Designing a minibinder for the S4 RNA-binding domain of Frankia alni uS4

This site asks a binder to satisfy the backbone of an exposed strand, accommodate acidic side chains and cover nonpolar ones, all within a small area. The target is the S4 RNA-binding domain of small ribosomal subunit protein uS4 from Frankia alni. No binder here has been made or tested; structures and outcomes alike are computed.

Target sequence: SRLDNVVYRGGFAPSRDAARQAVRHGHVQVNGRKVDIPSYRISENDIVEIAPKARELTPFIVARETA

Starting binder, 92 residues: PKSIEELEREFLRNVRRILAFIEDEERRRRKVERARELFRRNRSEIERAYLEGPERLYPAPVIIDGRGFILAPPREGLARIYARILRTIAQQ

Here is the predicted structure of the unmutated complex.
């Protein structure tokens, strides 16, 4: 579970490249600390925050509500 | 495997961590208590999802006061349920 994959698969970013760039540019925090490494591995109970300065989340985020 | 009580304790700890940015203590406390209620209402589904293994679901951020969060659950099968609870308390 790479950080960039979590950002992309969650629908925060519209493409894999955009997700990688968001991470590299410091727009993502893990457990309250900025992480700019796209390959950072996310563990259970980690909290990923998408910084307020990132682009608007609502128009580009697709939430999966069905299984 | 974790008990349902341990899962609840972990979930609520993570909810408090997510809501830590909310300065109004009473508002934060009400949201945590609502999350507890919703967890308990979904106990059977949570237990089944935890025991049956991961689902192929994409994680989804929850938007609270304009800030986006993704909680990595203890099992991927819980991602949808936990996100649903978090979205519900975000609307209140």
């Amino acid at each position: 579970s790479r950080l960039d994959n979590v950002v992309y698969r969650g629908g925060f970013a519209p493409s894999r490249d955009a997700a990688r760039q968001a991470v590299r540019h410091g727009h993502v925090q893990v457990n309250g600390r900025k992480v700019d490494i796209p390959s950072y591995r996310i563990s259970e109970n980690d909290i990923v925050e998408i910084a307020p300065k990132a682009r608007e989340l609502t128009p580009f985020i697709v939430a999966r509500e069905t299984a | 495997p974790k008990s349902i009580e341990e899962l609840e304790r972990e979930f609520l700890r993570n909810v408090r961590r997510i809501l830590a940015f909310i300065e109004d203590e009473e508002r934060r406390r009400r949201k945590v208590e609502r999350a507890r209620e919703l967890f308990r209402r979904n106990r059977s589904e949570i237990e089944r999802a935890y025991l049956e293994g991961p689902e192929r679901l994409y994680p989804a951020p929850v938007i609270i006061d304009g800030r986006g969060f993704i909680l990595a659950p203890p099992r991927e099968g819980l991602a949808r349920i936990y996100a649903r609870i978090l979205r519900t308390i975000a609307q209140q």

The binder's second strand pairs with target residues N45 to I50 through the backbones of G68, I70 and A72. Its first helix brings N14, R17 and I18 against target N31, N45 and I47, while binder K2 and R67 form salt bridges with target E44 and E49. Each step is compared with the reference, the best design up to that point.

If R17→Y and R67→Y are applied together, predicted binding falls steeply. In the reference, R17 hydrogen-bonds to target N31 and the N45 backbone and lies against I47, while R67 pairs with target E49. Tyrosine has neither arginine's charge nor its flexible reach, but the variant cannot be placed reliably, and the two effects cannot be separated.

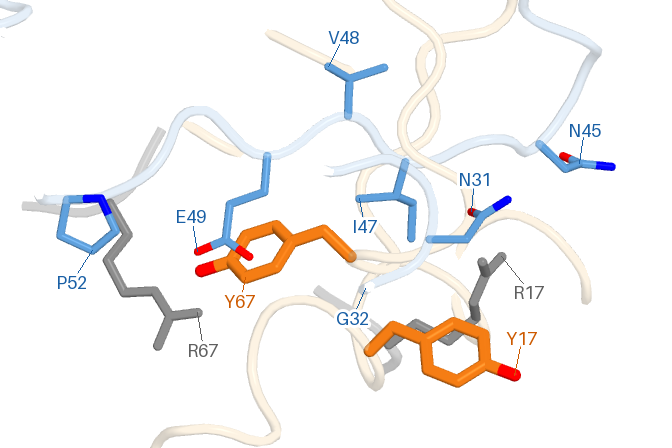
R17→Y and R67→Y laid onto the earlier pose near target N31, N45, I47 and E49, with old side chains gray, new ones orange and target residues blue. Only one of the repeated predictions is pictured each time, with dashes for its possible hydrogen bonds; a bond that most other predictions lack is treated as absent in the text.

Computed against the reference, F69→H is strongly negative for binding. F69, on the pairing strand, rests against target E49, and the histidine variant has no dependable pose. Since the replacement stands alone, the position appears to need a larger, less polar ring, even beside an acid.

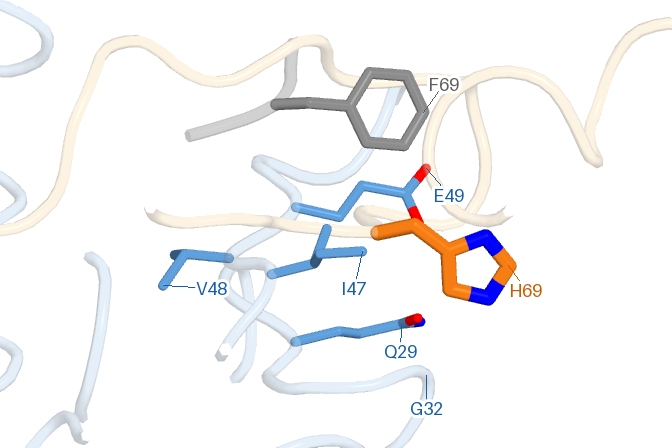
F69→H laid onto the earlier pose near target I47, V48 and E49.

Swapping in I70→S and R87→M leaves a weaker predicted binder. Serine keeps the backbone hydrogen bond to target V48 but trades isoleucine's contact with V6 for one with F12, and binder G68 loses its bond to target I50. Position 87, in the third helix, has no lasting target contact either way. Reduced nonpolar cover at 70 is the likelier cause, though it is not isolated.

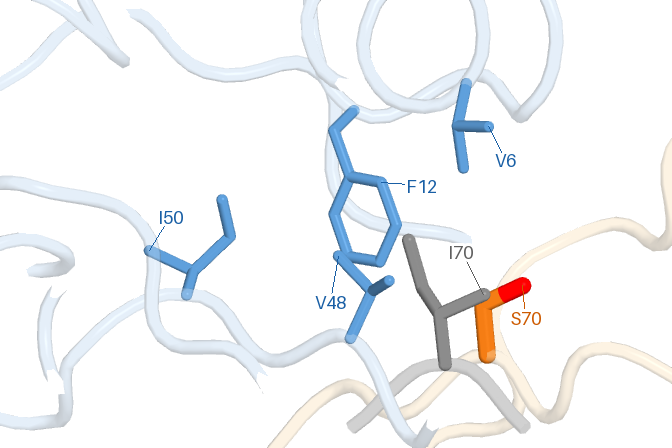
I70→S with target V6, F12, V48 and I50.

With R17→N and R67→V, binding is expected to drop sharply. No trustworthy pose emerges. Asparagine can hydrogen-bond but is probably too short to span target N31 and N45 as R17 does, and valine cannot form a salt bridge with target E49. Either loss could be responsible.

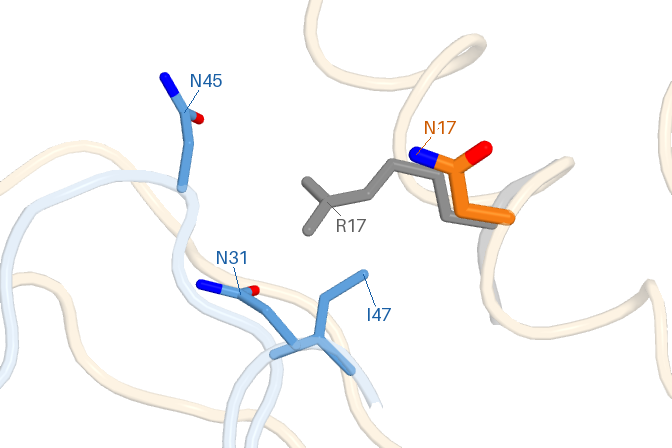
R17→N laid onto the earlier pose near target N31, N45 and I47.

The computed effect of L71→D is strongly unfavorable. Binder L71 leans on target N45, and with aspartate the complex is too uncertain to read. A negative charge near target E44 and D46 may be repelled, and aspartate is also a poor strand former.

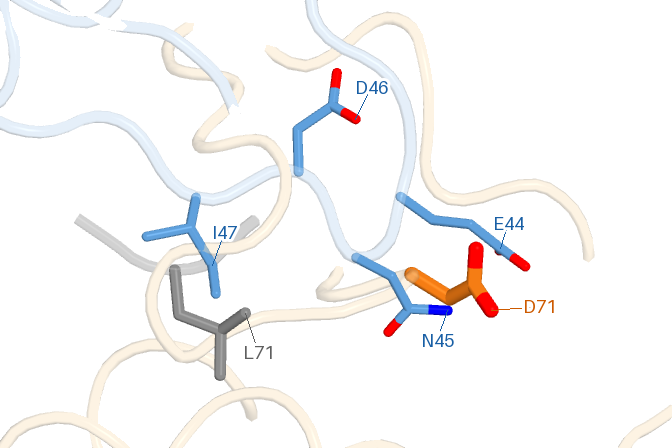
L71→D laid onto the earlier pose near target E44, N45, D46 and I47.

Introducing V32→I gives a much stronger predicted binder, which becomes the reference. Neither side chain at this second-helix position makes steady contact with the target. The gains appear on the binder's first strand: Y58 hydrogen-bonds to target R9, P59 meets G10 and I63 meets F12. The extra methylene may settle the binder's own packing and so position that strand, but the contacts do not show how.

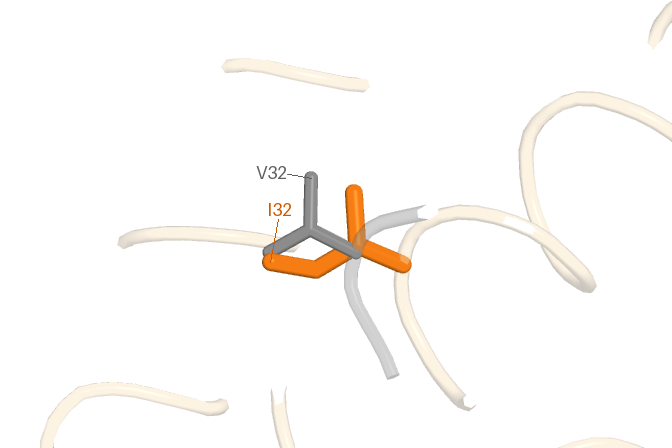
V32→I, with no target residue close enough to be drawn.

If E55→R and G68→A are added, predicted binding rises, and both are carried forward. Binder loop residue 55, previously without a steady partner, now forms a salt bridge with target E44. Alanine keeps the backbone bond to target I50 and adds a methyl group against F12 and I50. Both are plausible contributors, and the gain comes despite the loss of the Y58 bond to target R9 and the L71 and A72 contacts with target N45.

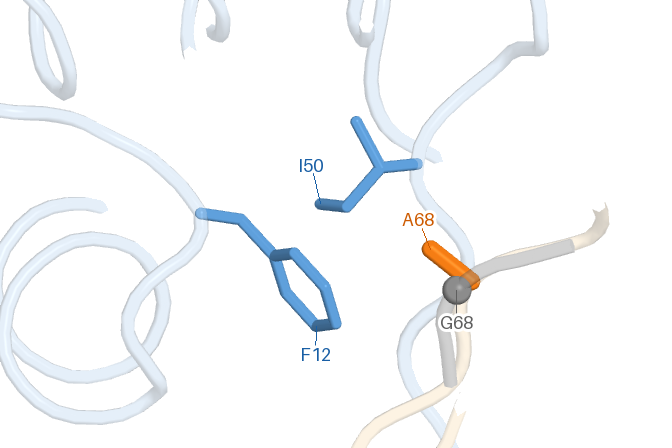
G68→A with target F12 and I50.

Modelled together, I18→F and I63→L are strongly negative for binding. The reference sets I18 against target I47 and I63 against target F12; the variant has no reliable placement. Both new side chains are still nonpolar, so shape or strand preference may matter at one or both positions.

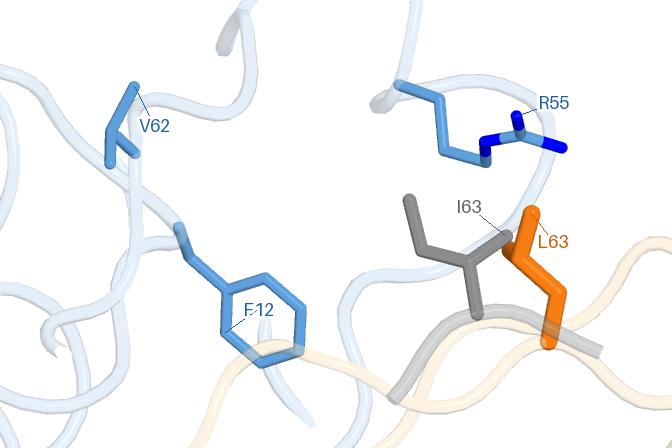
I63→L with target F12, R55 and V62.

Swapping in N14→S and R87→K leaves predicted binding about the same, and the reference stands. Serine only grazes target N45 and I47, where asparagine hydrogen-bonded to the first and rested on the second. Lysine drops a hydrogen bond that R87 makes to target T66 in this reference. Around target N45, binder L71 regains contact while E10 loses its packing and R17 its backbone bond. These peripheral contacts seem dispensable or interchangeable.

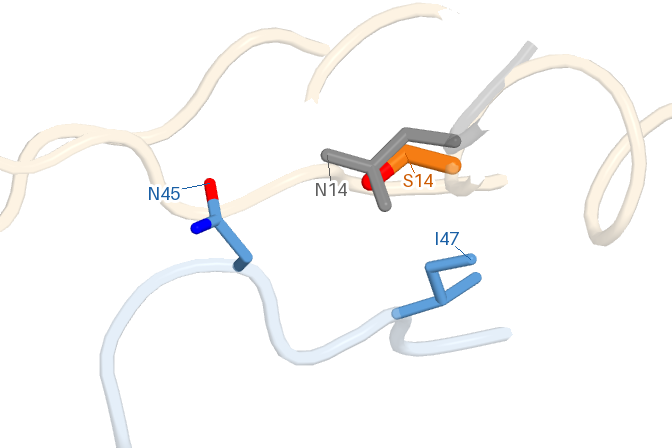
N14→S with target N45 and I47.

With I63→E and L71→A, predicted binding goes far down. Glutamate exchanges the contact with target F12 for a salt bridge to target R55. Alanine just brushes target D46, where leucine brushed D46 and I47. Binder A72 gains backbone bonds to target N45 and D46, while E10 loses its packing against N45. The new polar contacts apparently cannot repay the nonpolar bulk removed at the two positions.

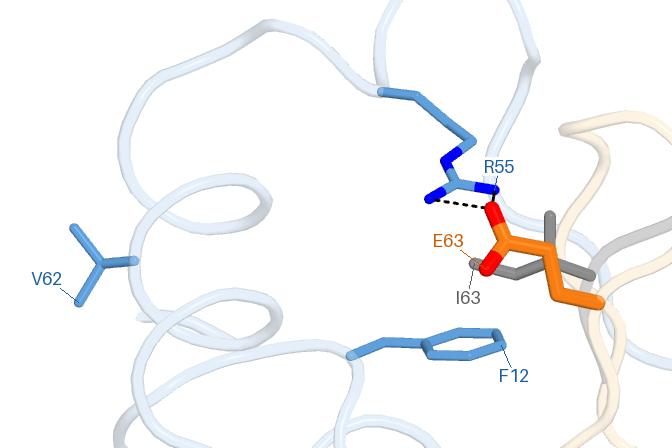
I63→E with target F12, R55 and V62.

The pair E10→M and L71→Y is computed to be unfavorable. Methionine removes a like charge near target E44 and stays against N45, but gives up glutamate's hydrogen bond to it. Tyrosine now contacts and hydrogen-bonds to that same asparagine, while binder N14 loses its bond there. The contacts do not clearly explain the decline or assign it to either replacement.

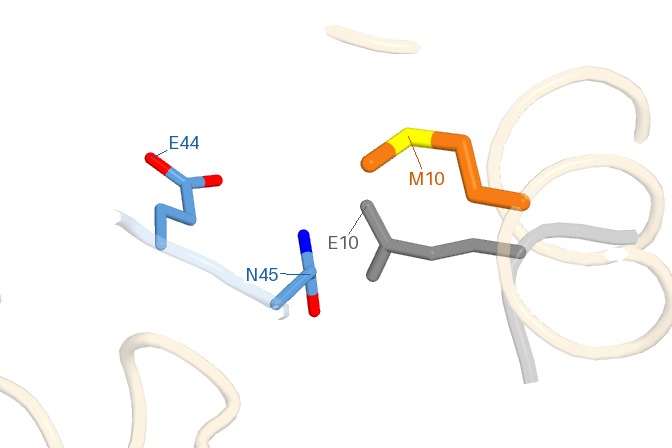
E10→M with target E44 and N45.

Introducing R84→K yields about as good a predicted binder, so the reference is kept. This third-helix position retains its charge and has no steady target partner with either residue. Binder L71 and A72 gain contacts around target N45 and D46, and R17 loses its bond to the N45 backbone, suggesting that such shifts alone mean little.

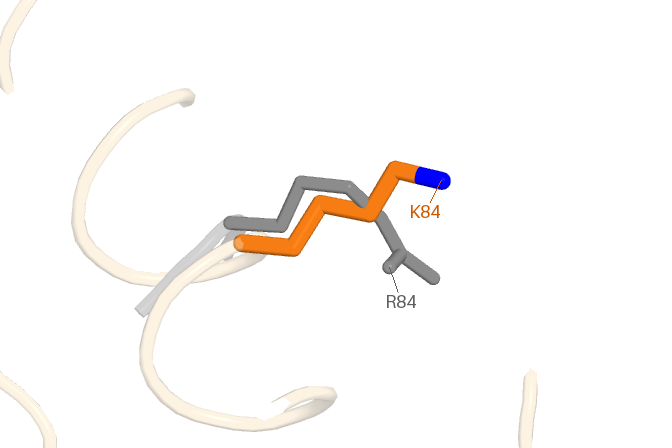
R84→K, with no target residue near enough to appear.

If R17→K and P59→Y are applied, binding is predicted to go down. Lysine still lies against target I47 but makes neither of arginine's hydrogen bonds, to N31 or the N45 backbone. Tyrosine keeps proline's contact with target R9, leaves G10, and reaches V6 and S1, hydrogen-bonding to the latter. Added L71 and A72 contacts around target N45 do not make up the difference.

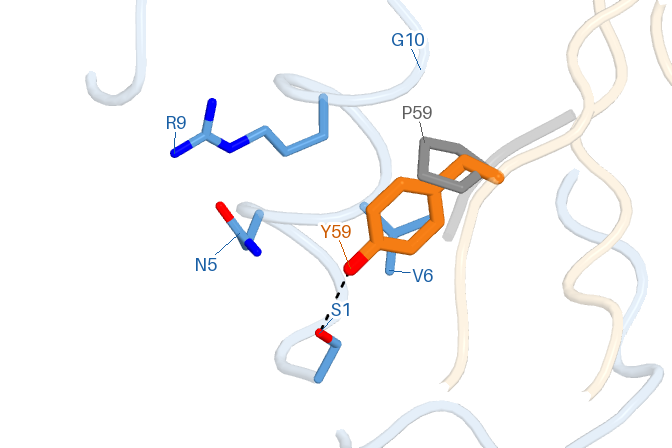
P59→Y with target S1, V6, R9 and G10.

Computed with R17 intact, P59→Y plus A83→F is negative for binding. Tyrosine again reaches target S1 and V6, this time leaving both R9 and G10. Binder L57 loses target I42 and R17 its N45 backbone bond, while L71 and A72 gain contacts as before. Position 83 only skims target T66 with either residue. The repeated decline suggests that compact proline suits the surface at G10 better, although P59→Y is never tried alone.

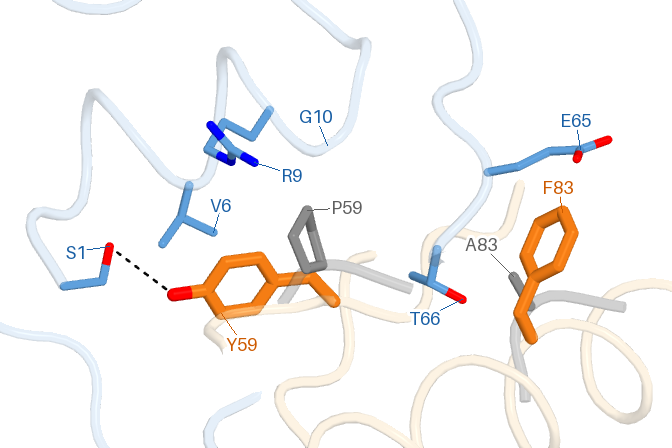
P59→Y and A83→F with target S1, V6, R9, G10 and T66.

Swapping in I18→V and P61→F leaves a much weaker predicted binder. Valine retains the contact with target I47. Phenylalanine, however, scarcely reaches target G10, whereas proline fitted against G10, F12 and T66, and binder I63 also comes off F12. Disruption of the first strand is the more visible explanation, though the smaller residue at 18 may contribute.

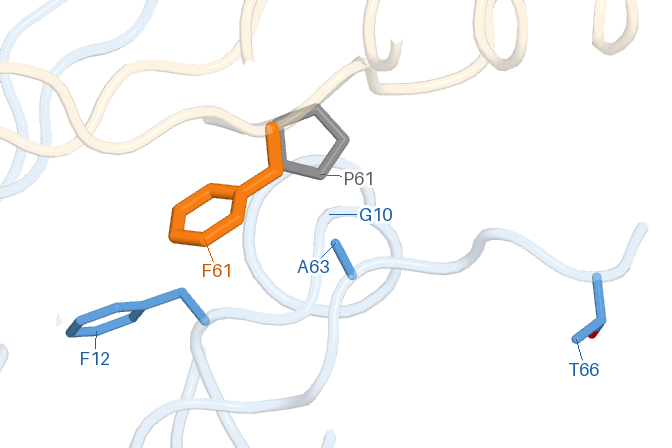
P61→F with target G10, F12 and T66.

With A68→M and P73→V, predicted binding goes up, and this variant becomes the reference. Methionine keeps the backbone bond to target I50 and offers a longer, flexible nonpolar chain to F12 and I50. Position 73 has no steady target contact before or after, but valine may suit the strand better than proline. Binder L57 gains target S1, and L71 and A72 recover their contacts with target N45. Neither replacement can be credited alone.

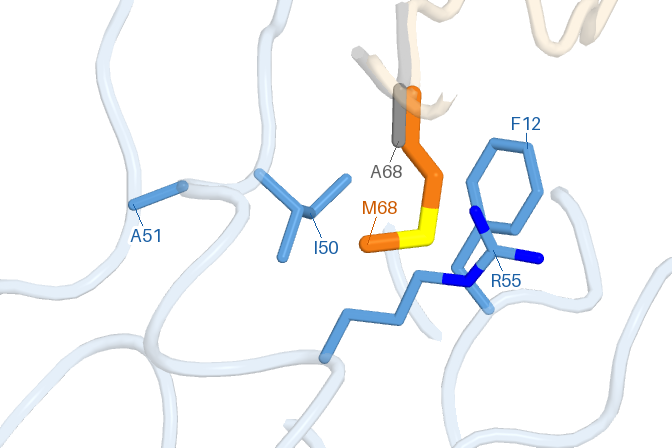
A68→M with target F12, I50, A51 and R55.

This is the best design overall, carrying V32→I, E55→R, G68→M (by way of alanine) and P73→V. Its modelled interface is confident, and its predicted binding is far better than that of the start.

Final binder: PKSIEELEREFLRNVRRILAFIEDEERRRRKIERARELFRRNRSEIERAYLEGPRRLYPAPVIIDGRMFILAVPREGLARIYARILRTIAQQ

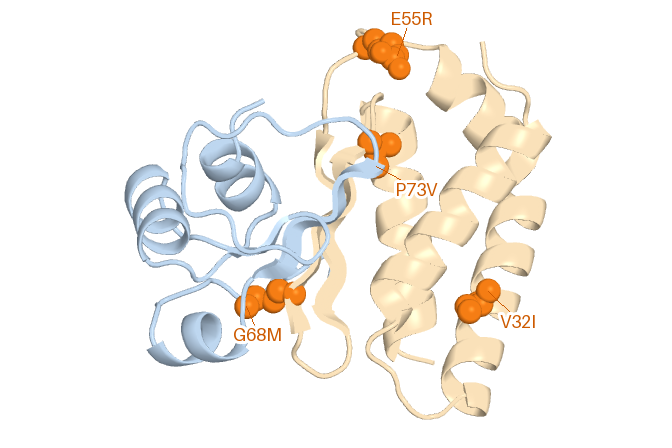
The whole final complex, with the target pale blue, the binder pale orange and side chains that differ from the start as orange spheres.

The predictions favor a binder that pairs with the target's N45 to I50 strand through positions 68, 70 and 72 and covers the neighboring V6, F12 and I50 with nonpolar side chains. That means methionine at binder position 68, isoleucines at 63 and 70, and compact prolines at 59 and 61 against target G10. Phenylalanine at 69 and leucine at 71 complete the pairing strand, with I18 against target I47. The favored polar arrangement has R17 reaching target N31, and positive residues at 2, 55 and 67 facing target E44 and E49. Isoleucine at 32 helps without a steady contact, so the binder's own structure deserves attention too.

The predictions argue against histidine at 69 and aspartate at 71. With less certainty, because the replacements come in pairs, they also disfavor losing the arginines at 17 and 67, putting aromatic rings at 59 or 61, and replacing the isoleucines at 18, 63 or 70, even in return for a new salt bridge.